Biochemist: The target is GcvH, a glycine cleavage system protein from an unclassified Caballeronia: MDFPQELRYTASHEWIRVEPDGIAAIGLTSHAGEALGDIVFVELPNVGADVTAGLACALVESVKAASDIYAPLTGKVTAINETVKNSPDTMMEAPYENWLFKISFDGEQQLAPLLSADDYAHGLE

The starting antibody Fv, with its heavy chain (HC) and light chain (LC) each numbered sequentially, is: VH: QVQLQQSGPEDVKPGASVKISCKASGYSVTSDAHIWNWVKQSPGKGLEWLAHIFLFEQPTYNPSLKSRATLTVDKSSSTVYLELRSLTSEDSSVYYCAREVIPNFTKLEQYWGQGTTVTVSS VL: DIVMTQTPSSLPVSLGDQASISCRSSQSLQNSILKSQLEWYLQKPGQSPKLLIYKASNRFSGVPDRFSGSGSGTDFTLKISRVEAEDLGIYYCFQRFSVPLTFGAGTKLELK

Structural biologist: Every structure and binding outcome here is computed rather than measured.

Biochemist: What happens with HC Ile35Met, HC Asn104Glu and LC Asn58Tyr?

Structural biologist: Computed binding goes down, and the complex cannot be modelled reliably. Originally, HC Ile35 in CDR-H1 rests against target Gly54, while HC Asn104 in CDR-H3 hydrogen-bonds to the backbone of target Ser12 and meets Tyr70. LC Asn58 in CDR-L2 has no stable contact. Glutamate cannot donate a hydrogen bond as asparagine can, but any of the edits could be responsible. The starting design remains the current lead.

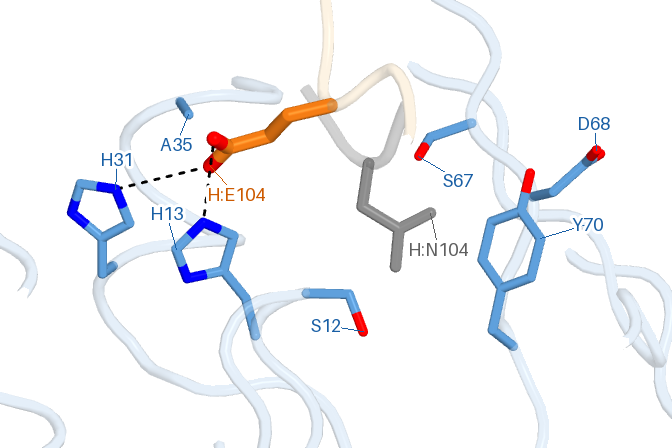
HC Asn104Glu near target Ser12, Ser67 and Tyr70, with the old side chain gray, the new one orange and target residues blue. Throughout, dashed lines are the polar contacts of just the one model drawn; the text goes by what most predictions agree on, which may be fewer bonds.

Biochemist: And HC Gln58Tyr with LC Leu29Asn and LC Leu34Val?

Structural biologist: That is computed to be favorable and becomes the current lead. In CDR-H2, HC Gln58 hydrogen-bonds to the backbone of target Pro72 and Gln110. Tyrosine bonds to the backbone of Gln109 and Gln110, lying against both and Pro113. In CDR-L1, LC Val34 gives up leucine's contacts with target Ala56 and Cys57, and position 29 stays out of contact. LC Ser32 and LC Gln37 gain hydrogen bonds to target Glu43 and Asp68, respectively. Tyrosine's broad ring plausibly helps, though the edits share the credit.

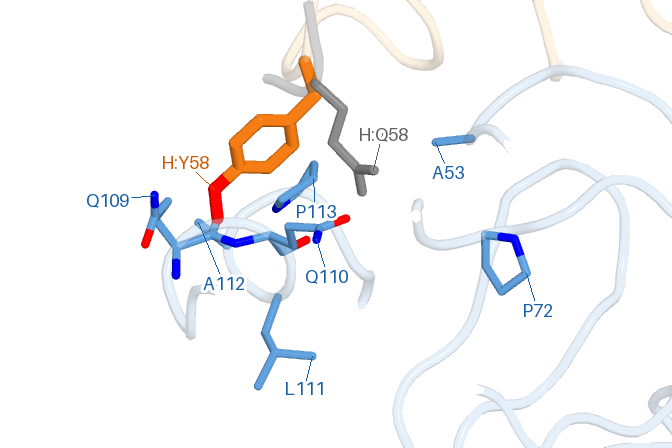
HC Gln58Tyr beside target Pro72, Gln109, Gln110 and Pro113.

Biochemist: What about HC Phe54Leu, Leu55Phe and Tyr58Lys, all in CDR-H2?

Structural biologist: Computed binding goes down sharply. HC Leu54 still meets target Ala53 and Gly54, but HC Phe55 loses leucine's contact with target Thr10. HC Lys58 only grazes target Gln109, without tyrosine's backbone hydrogen bonds. A flexible, charged chain may replace the ring poorly, although that edit isn't isolated.

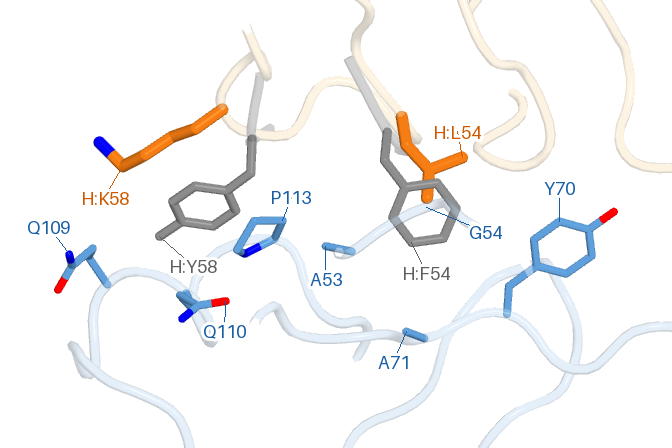
HC Phe54Leu and Tyr58Lys with target Ala53, Gly54, Gln109 and Gln110.

Biochemist: How does HC Phe54Pro fare alone?

Structural biologist: It is computed to be strongly favorable and joins the current lead. Proline only brushes target Ala53 and Gly54, where phenylalanine sits snugly, but its neighbors gain. HC Phe56 reaches target Leu115, and HC Glu57 trades target Pro113 for Pro72 and a hydrogen bond to the Gly54 backbone. I infer that the smaller, backbone-restricting proline lets CDR-H2 settle into a better fit.

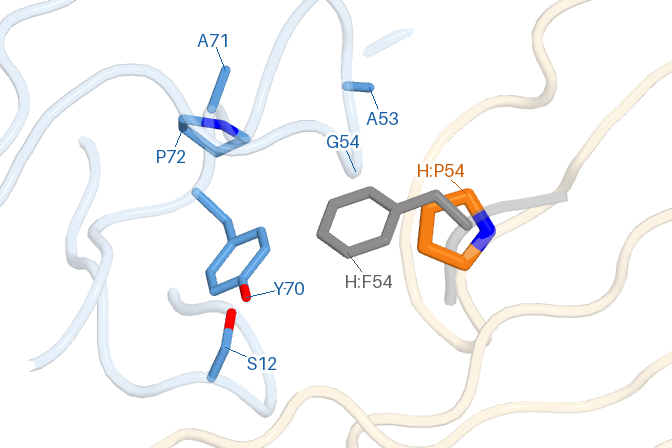
HC Phe54Pro near target Ala53, Gly54 and Pro72.

Biochemist: Take HC Pro103Glu, HC Asn104Pro and LC Val34Gln.

Structural biologist: Computed binding is about the same, so the current lead stays. In CDR-H3, HC Glu103 hydrogen-bonds to target His13, where proline only skims Tyr70. HC Pro104 lies against target Ser12 and His13 but forfeits asparagine's bonds to Ser12 and Ser67, and HC Phe105 loses His13. LC Gln34 adds a bond to the target Asp50 backbone. Gains and losses may cancel.

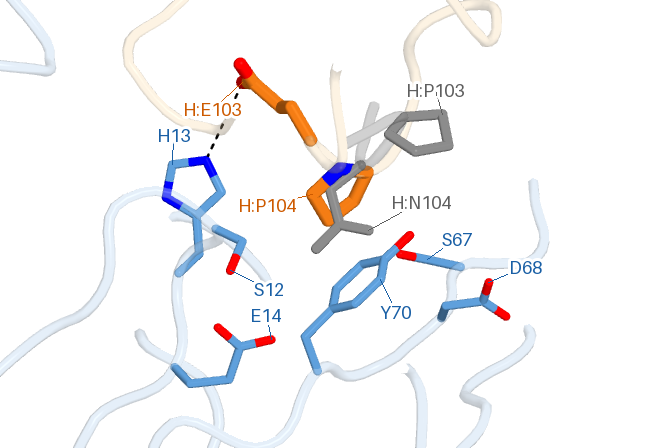
HC Asn104Pro and Pro103Glu near target Ser12, His13, Ser67 and Tyr70.

Biochemist: What comes of HC Tyr58Leu, HC Ile102His and LC Ile33His?

Structural biologist: The combination is computed to be unfavorable. HC Leu58 keeps target Gln109 and Gln110 and adds Pro113. In CDR-H3, HC His102 hydrogen-bonds to target Tyr70 but loses isoleucine's contact with Ser12. In CDR-L1, LC His33 keeps target Glu43, Cys57 and Ala58, and its backbone bonds to Glu43. Meanwhile, HC Glu57 loses its bond to target Gly54. That loss may matter, but I can't assign it to one edit.

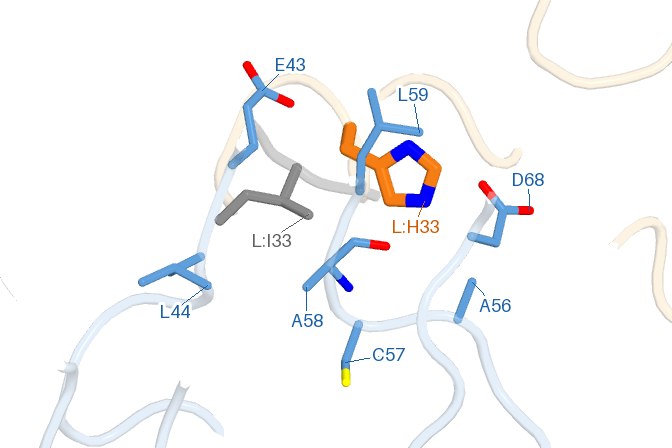
LC Ile33His beside target Glu43, Cys57 and Ala58.

Biochemist: And HC Ala33Met, HC Tyr58His and LC Gln37Tyr?

Structural biologist: Computed binding goes down steeply, with no trustworthy docking arrangement. In the current lead, HC Ala33 in CDR-H1 nestles against target Ala11 and Ser12, HC Tyr58 covers target Gln109 and Gln110, and LC Gln37 in CDR-L1 lightly touches target Ala56 and Asp68. Methionine and tyrosine might crowd their sites, and histidine offers a smaller ring, but these are guesses.

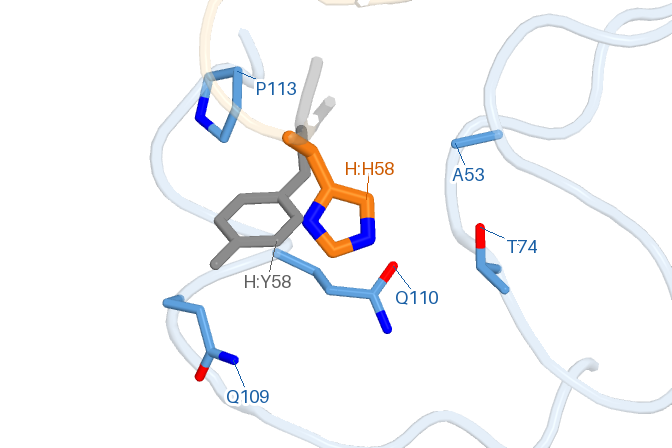
HC Tyr58His near target Gln109, Gln110 and Pro113.

Biochemist: What does HC Tyr58Ile do by itself?

Structural biologist: It is computed to be strongly unfavorable. Isoleucine keeps target Gln109 and picks up Pro113, but loses Gln110. Since this edit stands alone, the position clearly matters to the prediction. A short, branched side chain probably cannot cover these helical glutamines as tyrosine's flat ring does.

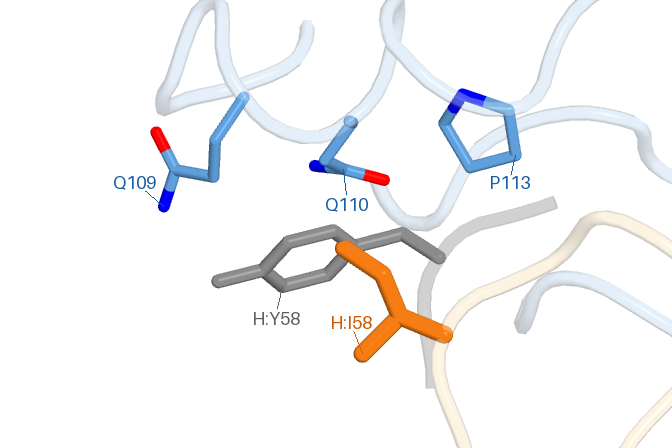
HC Tyr58Ile with target Gln109, Gln110 and Pro113.

Biochemist: How about HC Asp32Val?

Structural biologist: Computed binding is essentially unchanged, and the edit isn't kept. Either side chain at this CDR-H1 position just grazes target Ala11, while LC Ile33 loses target Cys57. Such a peripheral position seems indifferent to losing its charge.

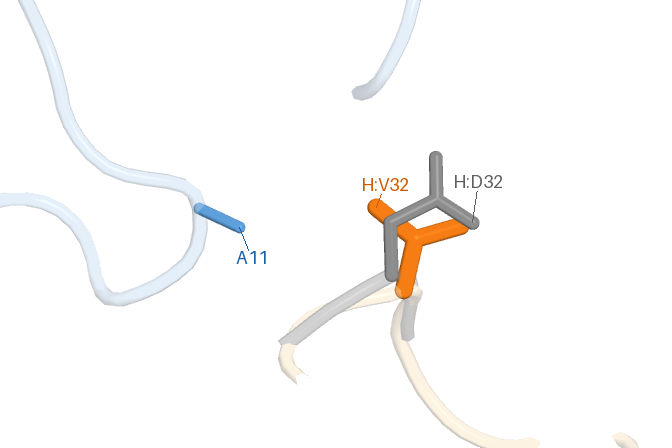
HC Asp32Val near target Ala11.

Biochemist: And HC Ile35Asn?

Structural biologist: Computed binding goes down a long way. Asparagine hydrogen-bonds to the backbone of target Gly54, where isoleucine simply rests against it. However, HC Glu57 loses both its own bond to Gly54 and its contact with target Pro72, and HC Phe56 shifts from target Leu115 to Thr10 and Pro113. The new polar group may compete for Gly54 and unsettle CDR-H2. An added hydrogen bond can cost more than it brings.

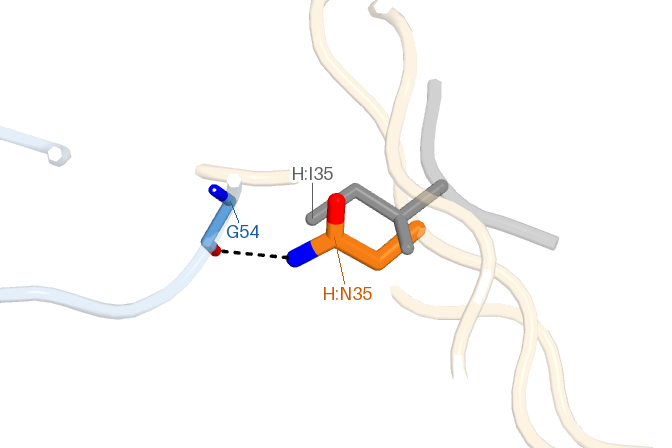
HC Ile35Asn beside target Gly54.

Biochemist: What is the result for HC Glu57Thr?

Structural biologist: It is computed to be unfavorable. Glutamate's bond to the target Gly54 backbone goes, leaving threonine in faint contact with target Ala53, Pro72, Pro113 and Leu114. HC Pro54 moves against target Gly54, and LC Asn31 bonds to the target Cys57 backbone, apparently without compensating. Threonine is probably too short to take over glutamate's role.

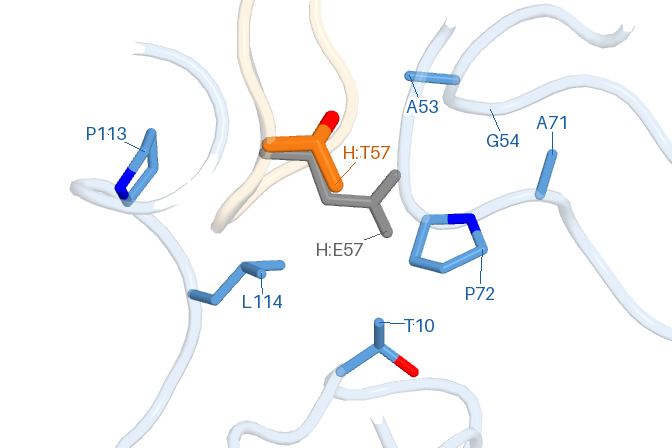
HC Glu57Thr among target Ala53, Gly54, Pro72, Pro113 and Leu114.

Biochemist: Consider HC Tyr58Val, HC Ile102Val and LC Leu101Met.

Structural biologist: They are computed to be highly unfavorable, and the antibody's placement becomes uncertain. The edits shorten HC Tyr58, which covers target Gln109 and Gln110, and HC Ile102, which meets target Ser12 and Tyr70. They also alter LC Leu101 in CDR-L3, which contacts target Leu55. Valine at HC 58 is a reasonable suspect given the isoleucine result, but the others may contribute.

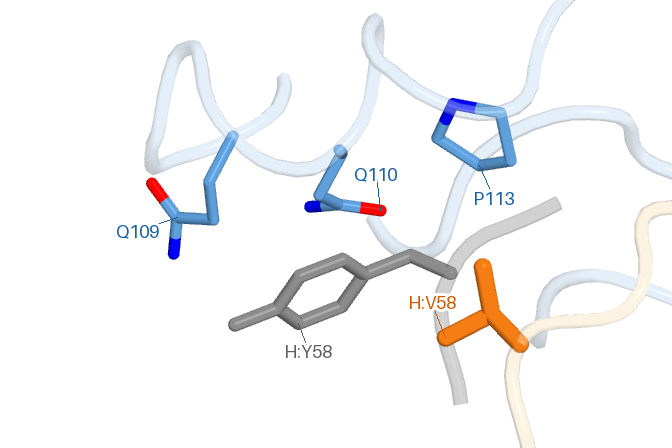
HC Tyr58Val near target Gln109, Gln110 and Pro113.

Biochemist: What about HC Pro103Leu, LC Asn31Phe and LC Ile33Leu?

Structural biologist: Computed binding holds about level, and the current lead stands. In CDR-L1, LC Phe31 turns asparagine's glancing contacts into firm ones with target Pro45, Ala49 and Val51, a nonpolar patch suited to a ring. LC Leu33 keeps only target Glu43, and HC Leu103 has no lasting contact. HC Ile35 slips off target Gly54, and the bonds from HC Asn104 to target Ser67 and LC Ser32 to target Glu43 disappear, perhaps offsetting the gain.

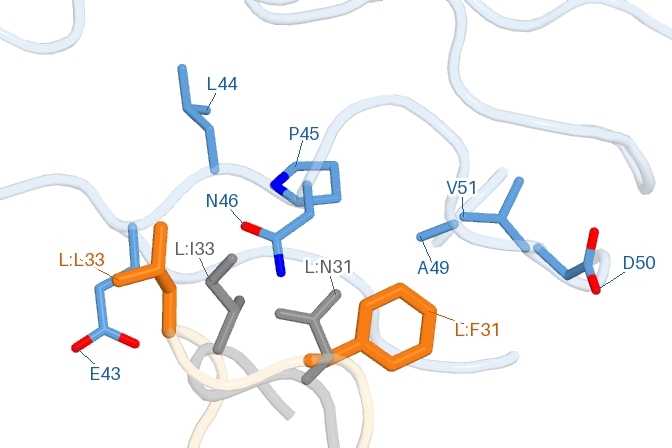
LC Ile33Leu and Asn31Phe near target Glu43, Pro45, Ala49 and Val51.

Biochemist: And LC Ile33Val alone?

Structural biologist: It is computed to be neutral and isn't adopted. Valine keeps target Glu43 and Ala58 and exchanges Cys57 for Leu59, while LC Asn31 bonds to the target Cys57 backbone. This surface appears to accept either branched side chain.

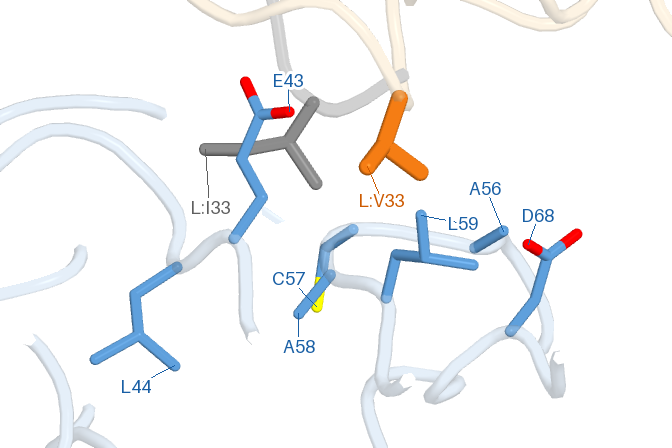
LC Ile33Val with target Glu43, Cys57, Ala58 and Leu59.

Biochemist: How do HC Ile35Leu, LC Asn31Ser and LC Ser32Thr fare?

Structural biologist: Computed binding hardly moves. HC Leu35 touches target Gly54 more lightly than isoleucine does. LC Ser31 and Thr32 only skim target Glu43, and the hydrogen bond from LC Ser32 is gone. That bond seems dispensable, and leucine may be tolerated because it keeps HC 35 nonpolar and similar in size.

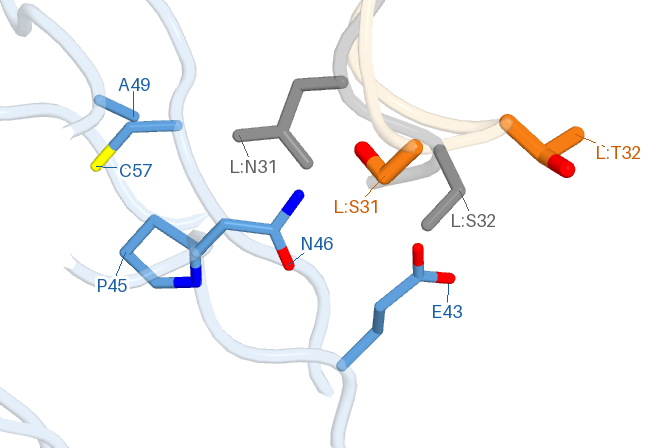
LC Asn31Ser and Ser32Thr near target Glu43, Pro45 and Asn46.

Biochemist: Which design is best overall?

Structural biologist: The one carrying HC Phe54Pro, HC Gln58Tyr, LC Leu29Asn and LC Leu34Val. Its computed binding is far above the start's, and its interface is predicted with confidence: VH: QVQLQQSGPEDVKPGASVKISCKASGYSVTSDAHIWNWVKQSPGKGLEWLAHIPLFEYPTYNPSLKSRATLTVDKSSSTVYLELRSLTSEDSSVYYCAREVIPNFTKLEQYWGQGTTVTVSS VL: DIVMTQTPSSLPVSLGDQASISCRSSQSNQNSIVKSQLEWYLQKPGQSPKLLIYKASNRFSGVPDRFSGSGSGTDFTLKISRVEAEDLGIYYCFQRFSVPLTFGAGTKLELK

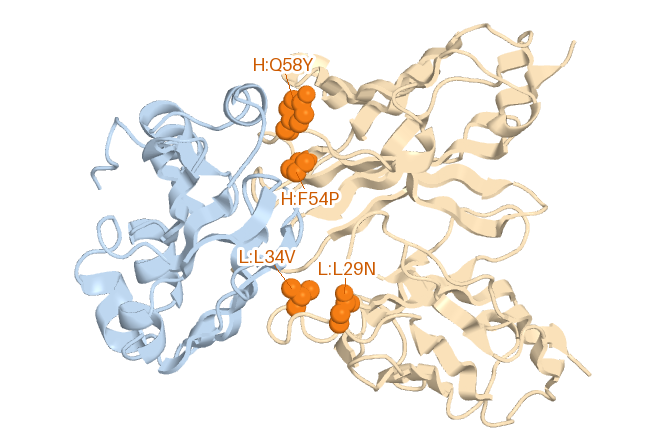
The final complex, with the target pale blue, the binder pale orange and side chains that differ from the start as orange spheres.

Biochemist: So what does this target want from a binder?

Structural biologist: The predictions favor a well-seated CDR-H2, with proline at HC 54, glutamate at HC 57 reaching the target Gly54 backbone, and tyrosine at HC 58 covering target Gln109 and Gln110. Beside Gly54, they favor a branched, nonpolar residue at HC 35.

Other modelled contacts are not tested individually. HC His52 bonds to target Ala53, HC Phe56 meets target Ala11 and Leu115, and HC Ile102 and Asn104 engage target Ser12 and Tyr70. HC Phe105 sits among target His13, Ala32, Ala35 and Leu36, and LC Lys55 forms a salt bridge with target Asp68.

HC 32 and LC 31 to 33 look more forgiving. The predictions argue against replacing the ring at HC 58 with a short aliphatic side chain, putting asparagine at HC 35, or shortening HC Glu57 to threonine, even when new contacts appear in return.